Biochemist: The target is a RibD family protein from Streptomyces.

Target sequence: MLDAATAWERLREIRTADEARAAGLEPDGDAGTGGERTRSPEVAELVERYLPLCLAGPRIAFAQLGQSLDGFIATRTGDADYVTGPADRRHLHRLRALADAVVVGAGTAVADDPRLTVRACTGDNPVRVVLDPRGRVPLDRGVFTDGAAPTLWVVGPDAA

Starting minibinder: MQSIVIDDGIAETDNGTARLIKDDDTYRLELNYEIDGRQIYLDRVFPADDDDFDFDFELFVRNRRR

The two are predicted to dock like this:
Amino acid sequence: MLDAATAWERLREIRTADEARAAGLEPDGDAGTGGERTRSPEVAELVERYLPLCLAGPRIAFAQLGQSLDGFIATRTGDADYVTGPADRRHLHRLRALADAVVVGAGTAVADDPRLTVRACTGDNPVRVVLDPRGRVPLDRGVFTDGAAPTLWVVGPDAA
Amino acid sequence: MQSIVIDDGIAETDNGTARLIKDDDTYRLELNYEIDGRQIYLDRVFPADDDDFDFDFELFVRNRRR
Repeated sequence: MLDAATAWERLREIRTADEARAAGLEPDGDAGTGGERTRSPEVAELVERYLPLCLAGPRIAFAQLGQSLDGFIATRTGDADYVTGPADRRHLHRLRALADAVVVGAGTAVADDPRLTVRACTGDNPVRVVLDPRGRVPLDRGVFTDGAAPTLWVVGPDAA
Repeated sequence: MQSIVIDDGIAETDNGTARLIKDDDTYRLELNYEIDGRQIYLDRVFPADDDDFDFDFELFVRNRRR
């Protein structure tokens, strides 16, 4: 009976298996293979794609497949690194909406001037972390100027 | 906008701490920082050439409930 918009709103808040159960979104809560009204294909897709990420642990970092992740994403805390499937625009924005923060490097900030906001789905904008040890990112980039979300600029000592 | 200045070590502020540890061709970012009511915890190693931090993806961080 849950429509996709409501399912997405609930899913964004899920951090534990008990919360998923309470929201009617647990993994084995199949919409019924023959029933039209227990879980729509769209809700089933949301659960399949995002619930594992929501439940992955108290501390998780993730990225979407198709980005350059060569070699070196690792965690000292033992939390899983998670790489999701191929992106489309809505999937990218859903990832942003699930995140508390998004981290980008200086190169992307310079080249793409990305907003890093949630626009193709419902949800709050993440905090934007710009990793810029050399202070190379121009201060006219949207992440610094648009006021759409808090931004944390991480710089080295010579950037002032 | 807020900024944190890290000089081959640690920055401590009222909102939290950050460390940026350089090793050969990688950086390790340790971040435990509160902004806009959100606690951001990250401990990740990034590829880096020389002194530039240049990667072409968005890294998303999701932590425990605020």

Structural biologist: All structures and effects on binding here are computed predictions, presumably reasonable guesses, rather than measurements.

Biochemist: What happens with the binder edits p.Leu20Val, p.Arg28Ile, p.Asp52Asn and p.Phe53Met together?

Structural biologist: Predicted affinity hardly changes, so the start remains the running best. Ile28 removes a positive charge near target Arg76, but Asn52 trades salt bridges to target Arg134 and Arg136 for a hydrogen bond to the latter. Met53 still meets target Leu131 and Pro133, while Val20 only grazes them. These effects may cancel.

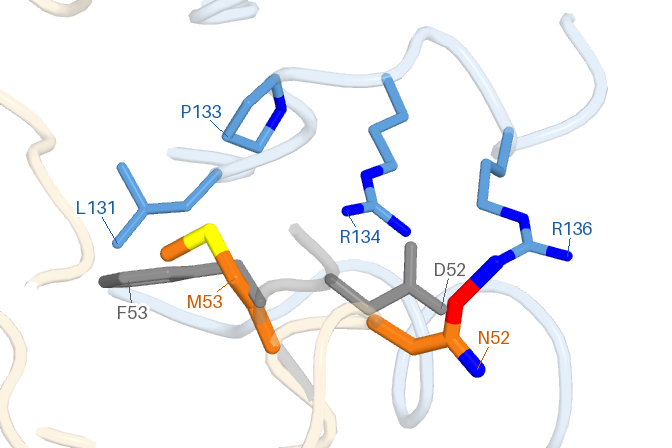
Edits p.Phe53Met and p.Asp52Asn, with old side chains gray, new ones orange, and target Leu131, Pro133, Arg134 and Arg136 blue. Only one of the repeated predictions is pictured each time, with dashes for its possible hydrogen bonds; some don't hold up in repeat predictions, and the text doesn't count them.

Biochemist: And p.Asp51Pro, in a binder loop?

Structural biologist: Computed binding stays level, and the edit is dropped. Proline still rests against target Arg134 without aspartate's salt bridge, suggesting that this charge pair is dispensable.

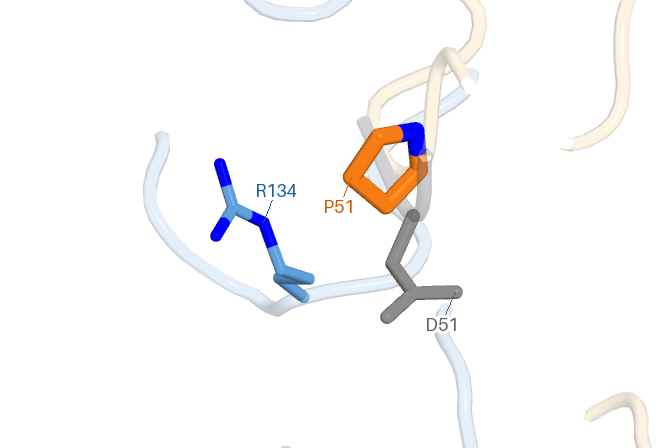
Edit p.Asp51Pro beside target Arg134.

Biochemist: What about p.Leu20Ser, in the binder's third strand?

Structural biologist: The predicted effect is neutral, so leucine stays. The small, polar serine gives up leucine's contact with target Pro133, which apparently contributes little.

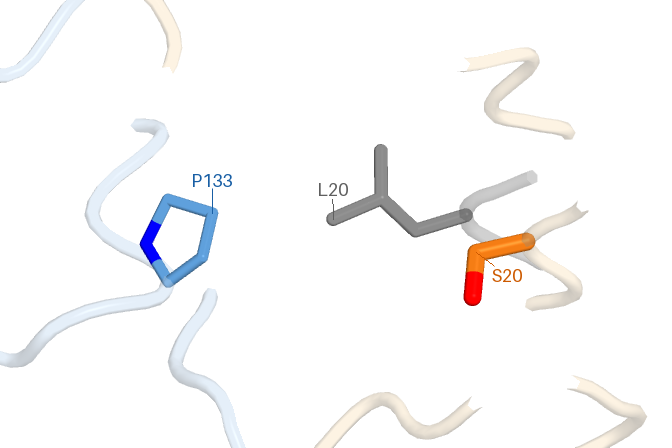
Edit p.Leu20Ser with target Pro133.

Biochemist: How does p.Tyr41Trp fare in the fifth strand?

Structural biologist: The modelled interaction is about as strong as before, and tyrosine stays. Either ring lies against target Arg59, though tryptophan loses the contact with target Thr77.

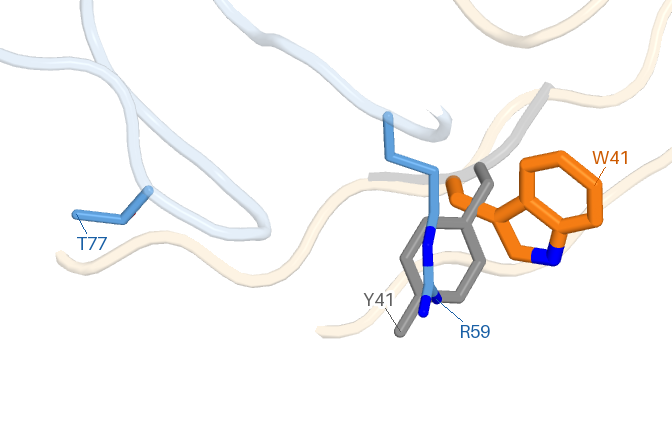
Edit p.Tyr41Trp with target Arg59 and Thr77.

Biochemist: And p.Ile4Leu, in the first strand?

Structural biologist: Predicted affinity is higher, making this candidate the running best. Both residues touch target Leu152 and form backbone hydrogen bonds with target Trp153 and Val155, so the contacts don't explain the difference. Leucine branches farther from the backbone and may simply fit better.

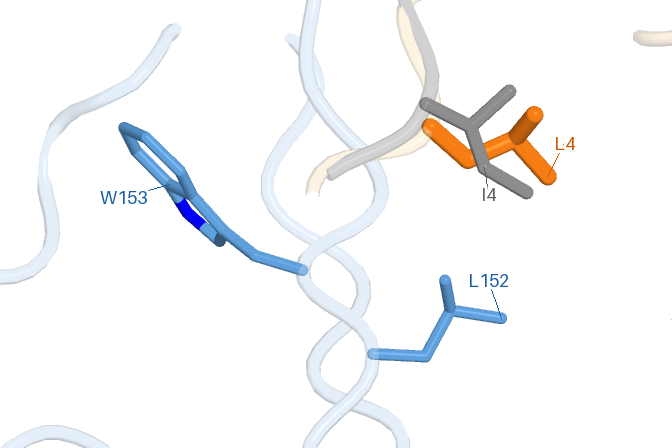
Edit p.Ile4Leu beside target Leu152 and Trp153.

Biochemist: What comes of combining p.Tyr33Leu, p.Ile35Pro, p.Val45Leu and p.Pro47Met?

Structural biologist: A large predicted loss, so none is kept. In the fourth strand, residue 33 shifts from target Leu152 to Val127, and residue 35 leaves target Val127 and Pro150. In the fifth, residues 45 and 47 lose touch with the area around target Phe72. Proline lacks a backbone amide hydrogen and may disrupt the fourth strand, but its effect isn't isolated.

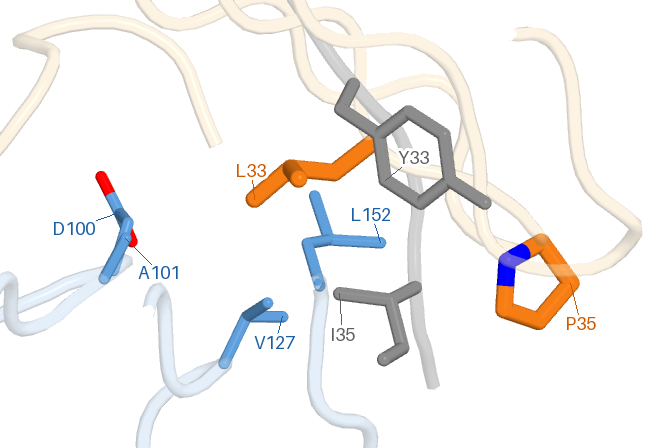
Edits p.Ile35Pro and p.Tyr33Leu with target Asp100, Ala101, Val127 and Leu152, the old binder overlaid on the new pose.

Biochemist: Back in the first strand, what does p.Ser3Arg do?

Structural biologist: It leaves computed binding essentially unchanged and isn't kept. Serine only brushes the target, whereas arginine lies along target Trp153 and Val155. Extra contact need not raise predicted affinity.

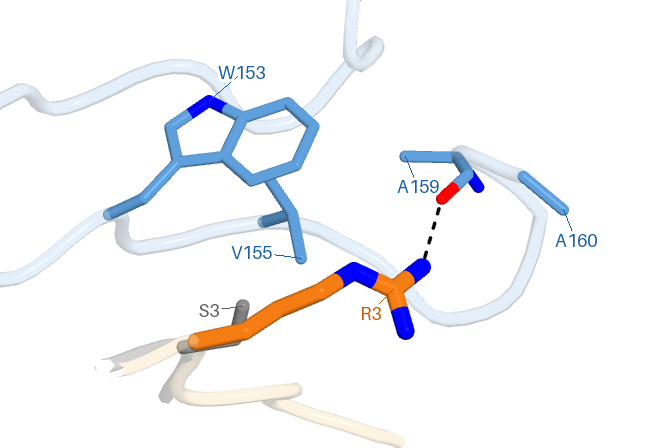
Edit p.Ser3Arg with target Trp153, Val155, Ala159 and Ala160.

Biochemist: And p.Asp7Pro, farther along that strand?

Structural biologist: Computed binding goes down, so aspartate stays. Its contact with target Pro157 disappears, and proline makes no lasting replacement. The rigid ring may also distort a strand that pairs with the target.

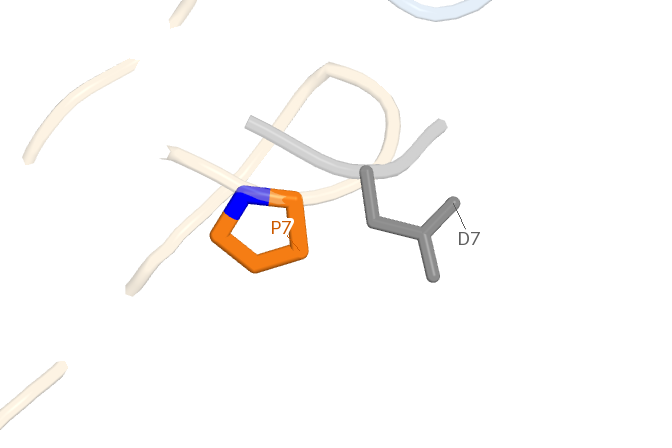
Edit p.Asp7Pro, with the old binder overlaid on the new pose.

Biochemist: What about p.Asp43Leu, in the fifth strand?

Structural biologist: The modelled interaction gets weaker, and the edit is dropped. The backbone of binder Asp43 hydrogen-bonds to target Thr75, while leucine has no stable contact. A small polar side chain may help hold the backbone against this polar patch.

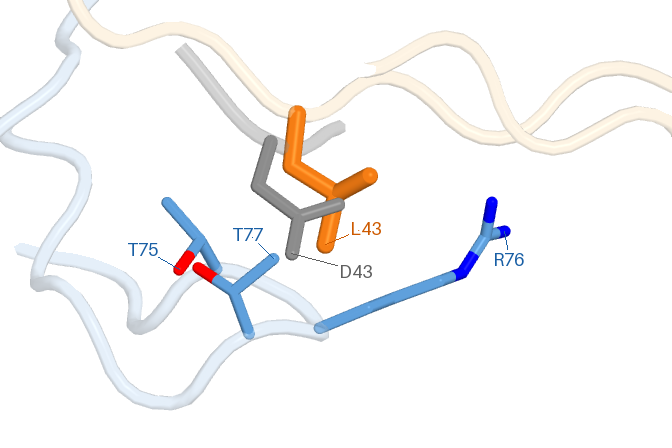
Edit p.Asp43Leu with target Thr75, Arg76 and Thr77.

Biochemist: How does p.Tyr33Lys do in the fourth strand?

Structural biologist: Predicted affinity is lower, so tyrosine remains. Its ring covers target Leu152, which lysine fails to engage, and the binder's first strand also loses contacts with target Trp153, Val154 and Pro157. A flexible, charged side chain probably suits this hydrophobic surface poorly.

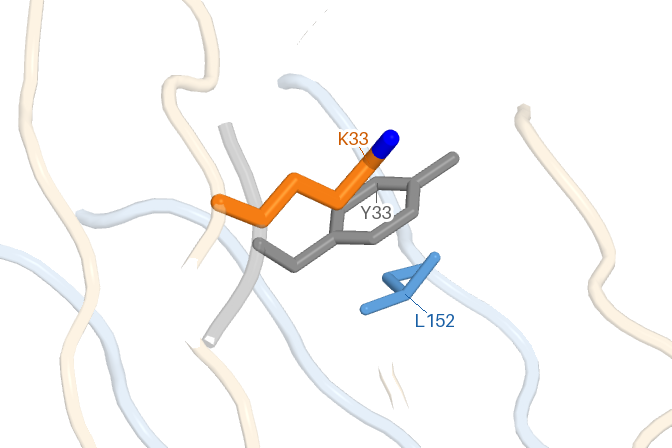
Edit p.Tyr33Lys with target Leu152.

Biochemist: And p.Leu4Phe?

Structural biologist: The predicted effect is negative, and Leu4 stays. Phenylalanine loses the contact with target Leu152 and the backbone bonds to target Trp153 and Val155. Since isoleucine and leucine both preserve that pairing, the ring seems too bulky.

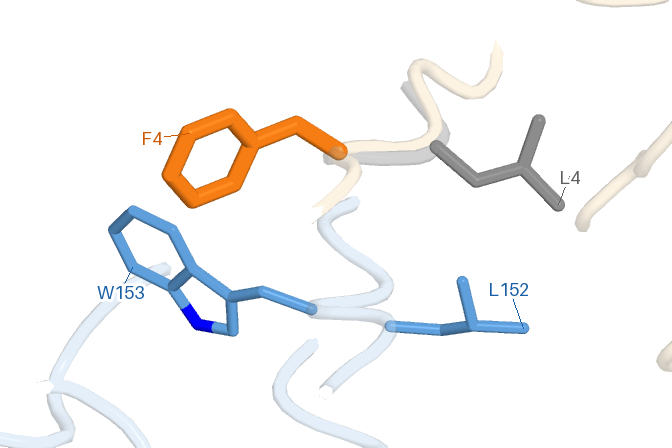
Edit p.Leu4Phe with target Leu152 and Trp153.

Biochemist: What does p.Asp43Phe give?

Structural biologist: A predicted loss, leaving the running best unchanged. The backbone bond to target Thr75 goes, and the ring only skims target Arg76. As with leucine, a larger hydrophobic residue appears ill suited here.

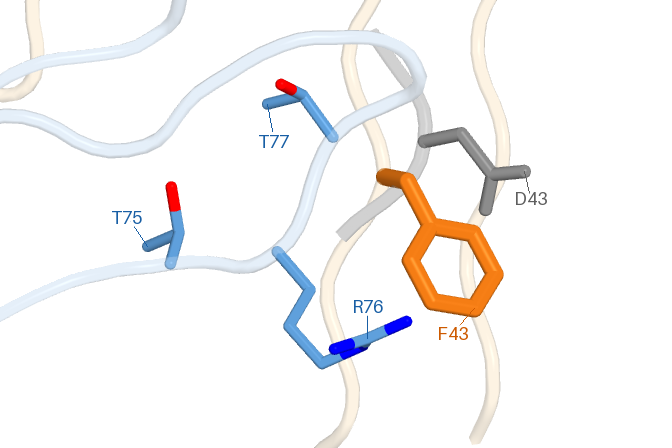
Edit p.Asp43Phe with target Thr75, Arg76 and Thr77.

Biochemist: And p.Met1Leu, at the binder's amino terminus?

Structural biologist: Predicted affinity is similar, so methionine remains. Leucine keeps the contact with target Phe144 and exchanges target Trp153 for Thr151, apparently an even trade between nonpolar side chains.

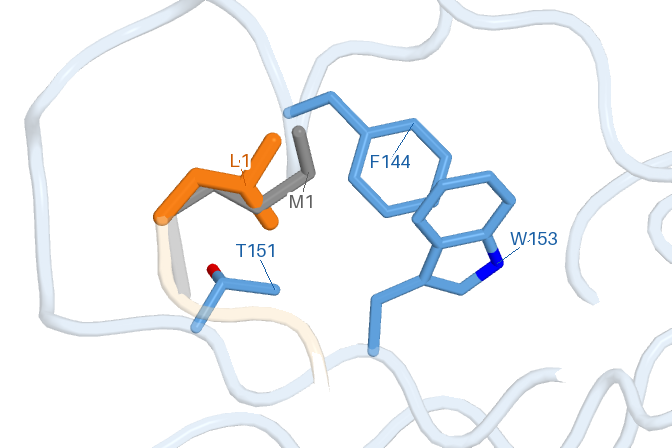
Edit p.Met1Leu with target Phe144, Thr151 and Trp153.

Biochemist: Near the other end, what about p.Arg65Lys?

Structural biologist: Computed binding holds steady, and the edit isn't adopted. Lysine loses arginine's salt bridge to target Glu19 and hydrogen bond to the backbone of target Glu13. It also eases away from the like-charged target Arg15, which may compensate.

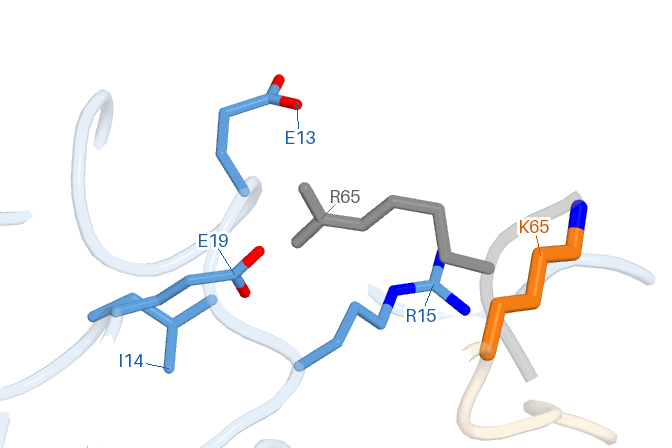
Edit p.Arg65Lys with target Glu13, Ile14, Arg15 and Glu19.

Biochemist: How does the candidate with p.Lys22Arg, p.Phe46Trp, p.Phe53Gly and p.Arg64Asp compare?

Structural biologist: Its modelled interaction is weaker, so it is set aside. Residue 22 has no lasting target contact either way, Trp46 keeps target Leu131 but loses Phe72, and Asp64 retains the backbone bond to target Pro58. In the loop, Gly53 gives up target Ala106, Leu131 and Pro133. Losing that hydrophobic side chain is a plausible cause, though it isn't tested alone.

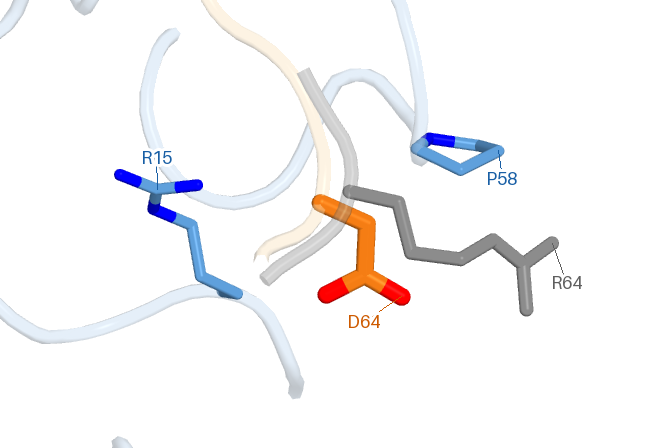
Edit p.Arg64Asp with target Arg15 and Pro58.

Biochemist: And p.Ile35Met, in the fourth strand?

Structural biologist: Computed binding goes up, and Met35 joins Leu4 in the running best. Isoleucine touches target Val127 and Pro150, whereas methionine runs along target Pro150, Thr151 and Leu152. Its longer, unbranched chain probably follows this largely nonpolar surface more closely.

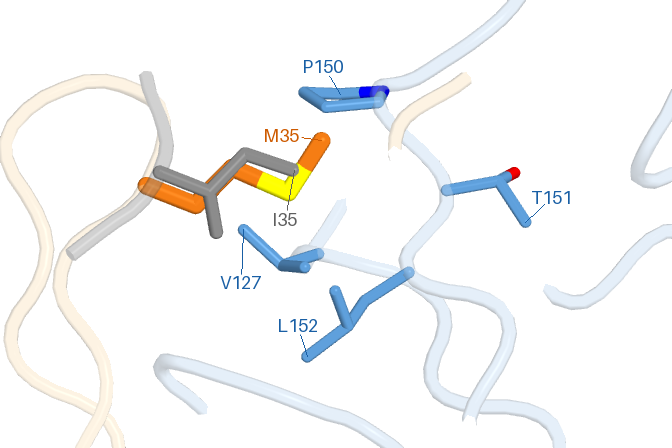
Edit p.Ile35Met with target Val127, Pro150, Thr151 and Leu152.

Biochemist: What about p.Arg62Lys, in the sixth strand?

Structural biologist: There is no clear predicted gain or loss, so arginine stays. Lysine drops the hydrogen bonds to the backbones of target Ile14 and Leu98 but preserves backbone pairing with target Ile60, which may matter more.

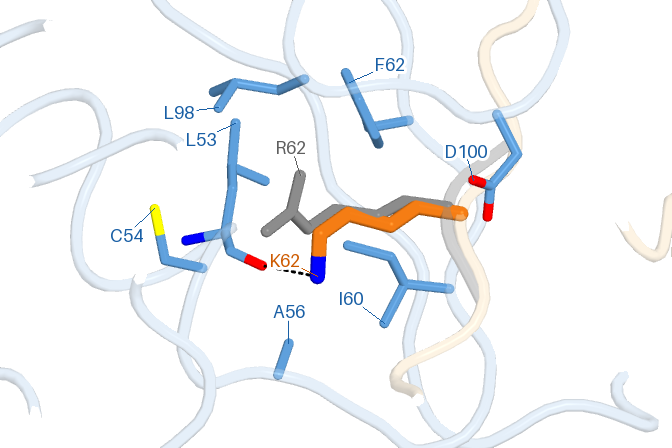
Edit p.Arg62Lys with target residues including Cys54, Ile60 and Leu98.

Biochemist: And p.Met1Pro, p.Asp36Ala, p.Phe57Tyr and p.Val61Leu together?

Structural biologist: The predicted effect is positive, and all four enter the running best. Pro1 keeps target Phe144 while swapping Trp153 for Thr151, and Ala36 still meets target Pro150. In a loop, Tyr57 keeps target Leu69 and gains Ile73, but leaves Ala63, Gln67, Ser68 and Phe72. In the sixth strand, Leu61 retains its backbone bonds and adds contacts with target Ala61, Ala101 and Val103. Better hydrophobic filling there may help, but no single edit can take the credit.

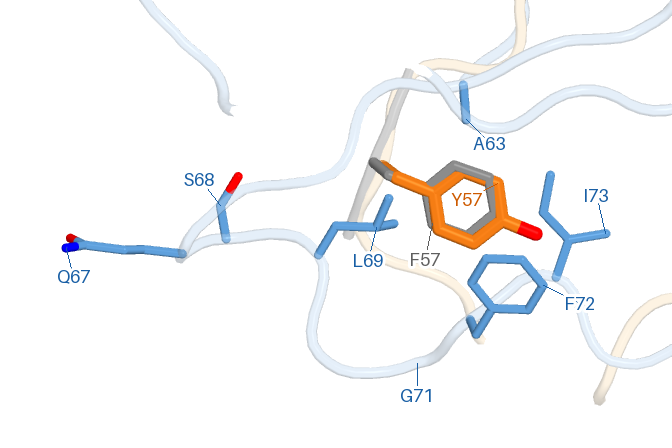
Edit p.Phe57Tyr with target residues including Leu69, Phe72 and Ile73.

Biochemist: Which design is best overall?

Structural biologist: That candidate, with predicted affinity far higher than the start's and a confidently modelled interface. It carries p.Met1Pro, p.Ile4Leu, p.Ile35Met, p.Asp36Ala, p.Phe57Tyr and p.Val61Leu.

Final sequence: PQSLVIDDGIAETDNGTARLIKDDDTYRLELNYEMAGRQIYLDRVFPADDDDFDFDYELFLRNRRR

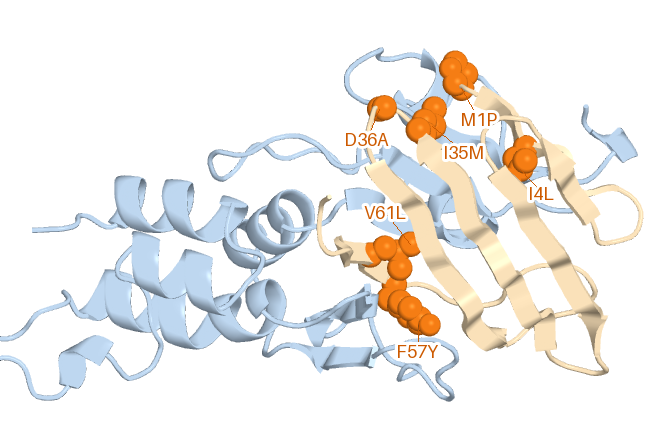
The final complex, with the target pale blue, the binder pale orange and side chains that differ from the start as orange spheres.

Biochemist: So what does this target want from a binder?

Structural biologist: The predictions favor backbone pairing at two sites: the binder's first strand along target Thr151 to Val155, and its sixth strand between target Ile60 to Phe62 and Asp100 to Val103.

Around target Leu152, they favor a fitted hydrophobic cluster, with leucine at binder position 4, tyrosine at 33 and methionine at 35. Single edits support each of these, as well as aspartate at 43. Leucine at 61 and a sizeable nonpolar residue at 53 have support only from combined edits. Binder Phe55 and Phe60 supply further hydrophobic contact, while binder Arg44 and Glu58 form salt bridges with target Asp81 and Arg96 respectively, though no candidate varies them.

The predictions argue against proline in the contacting strands at binder position 7 and possibly 35, a bulky ring at 4, lysine at 33, and large hydrophobic residues at 43.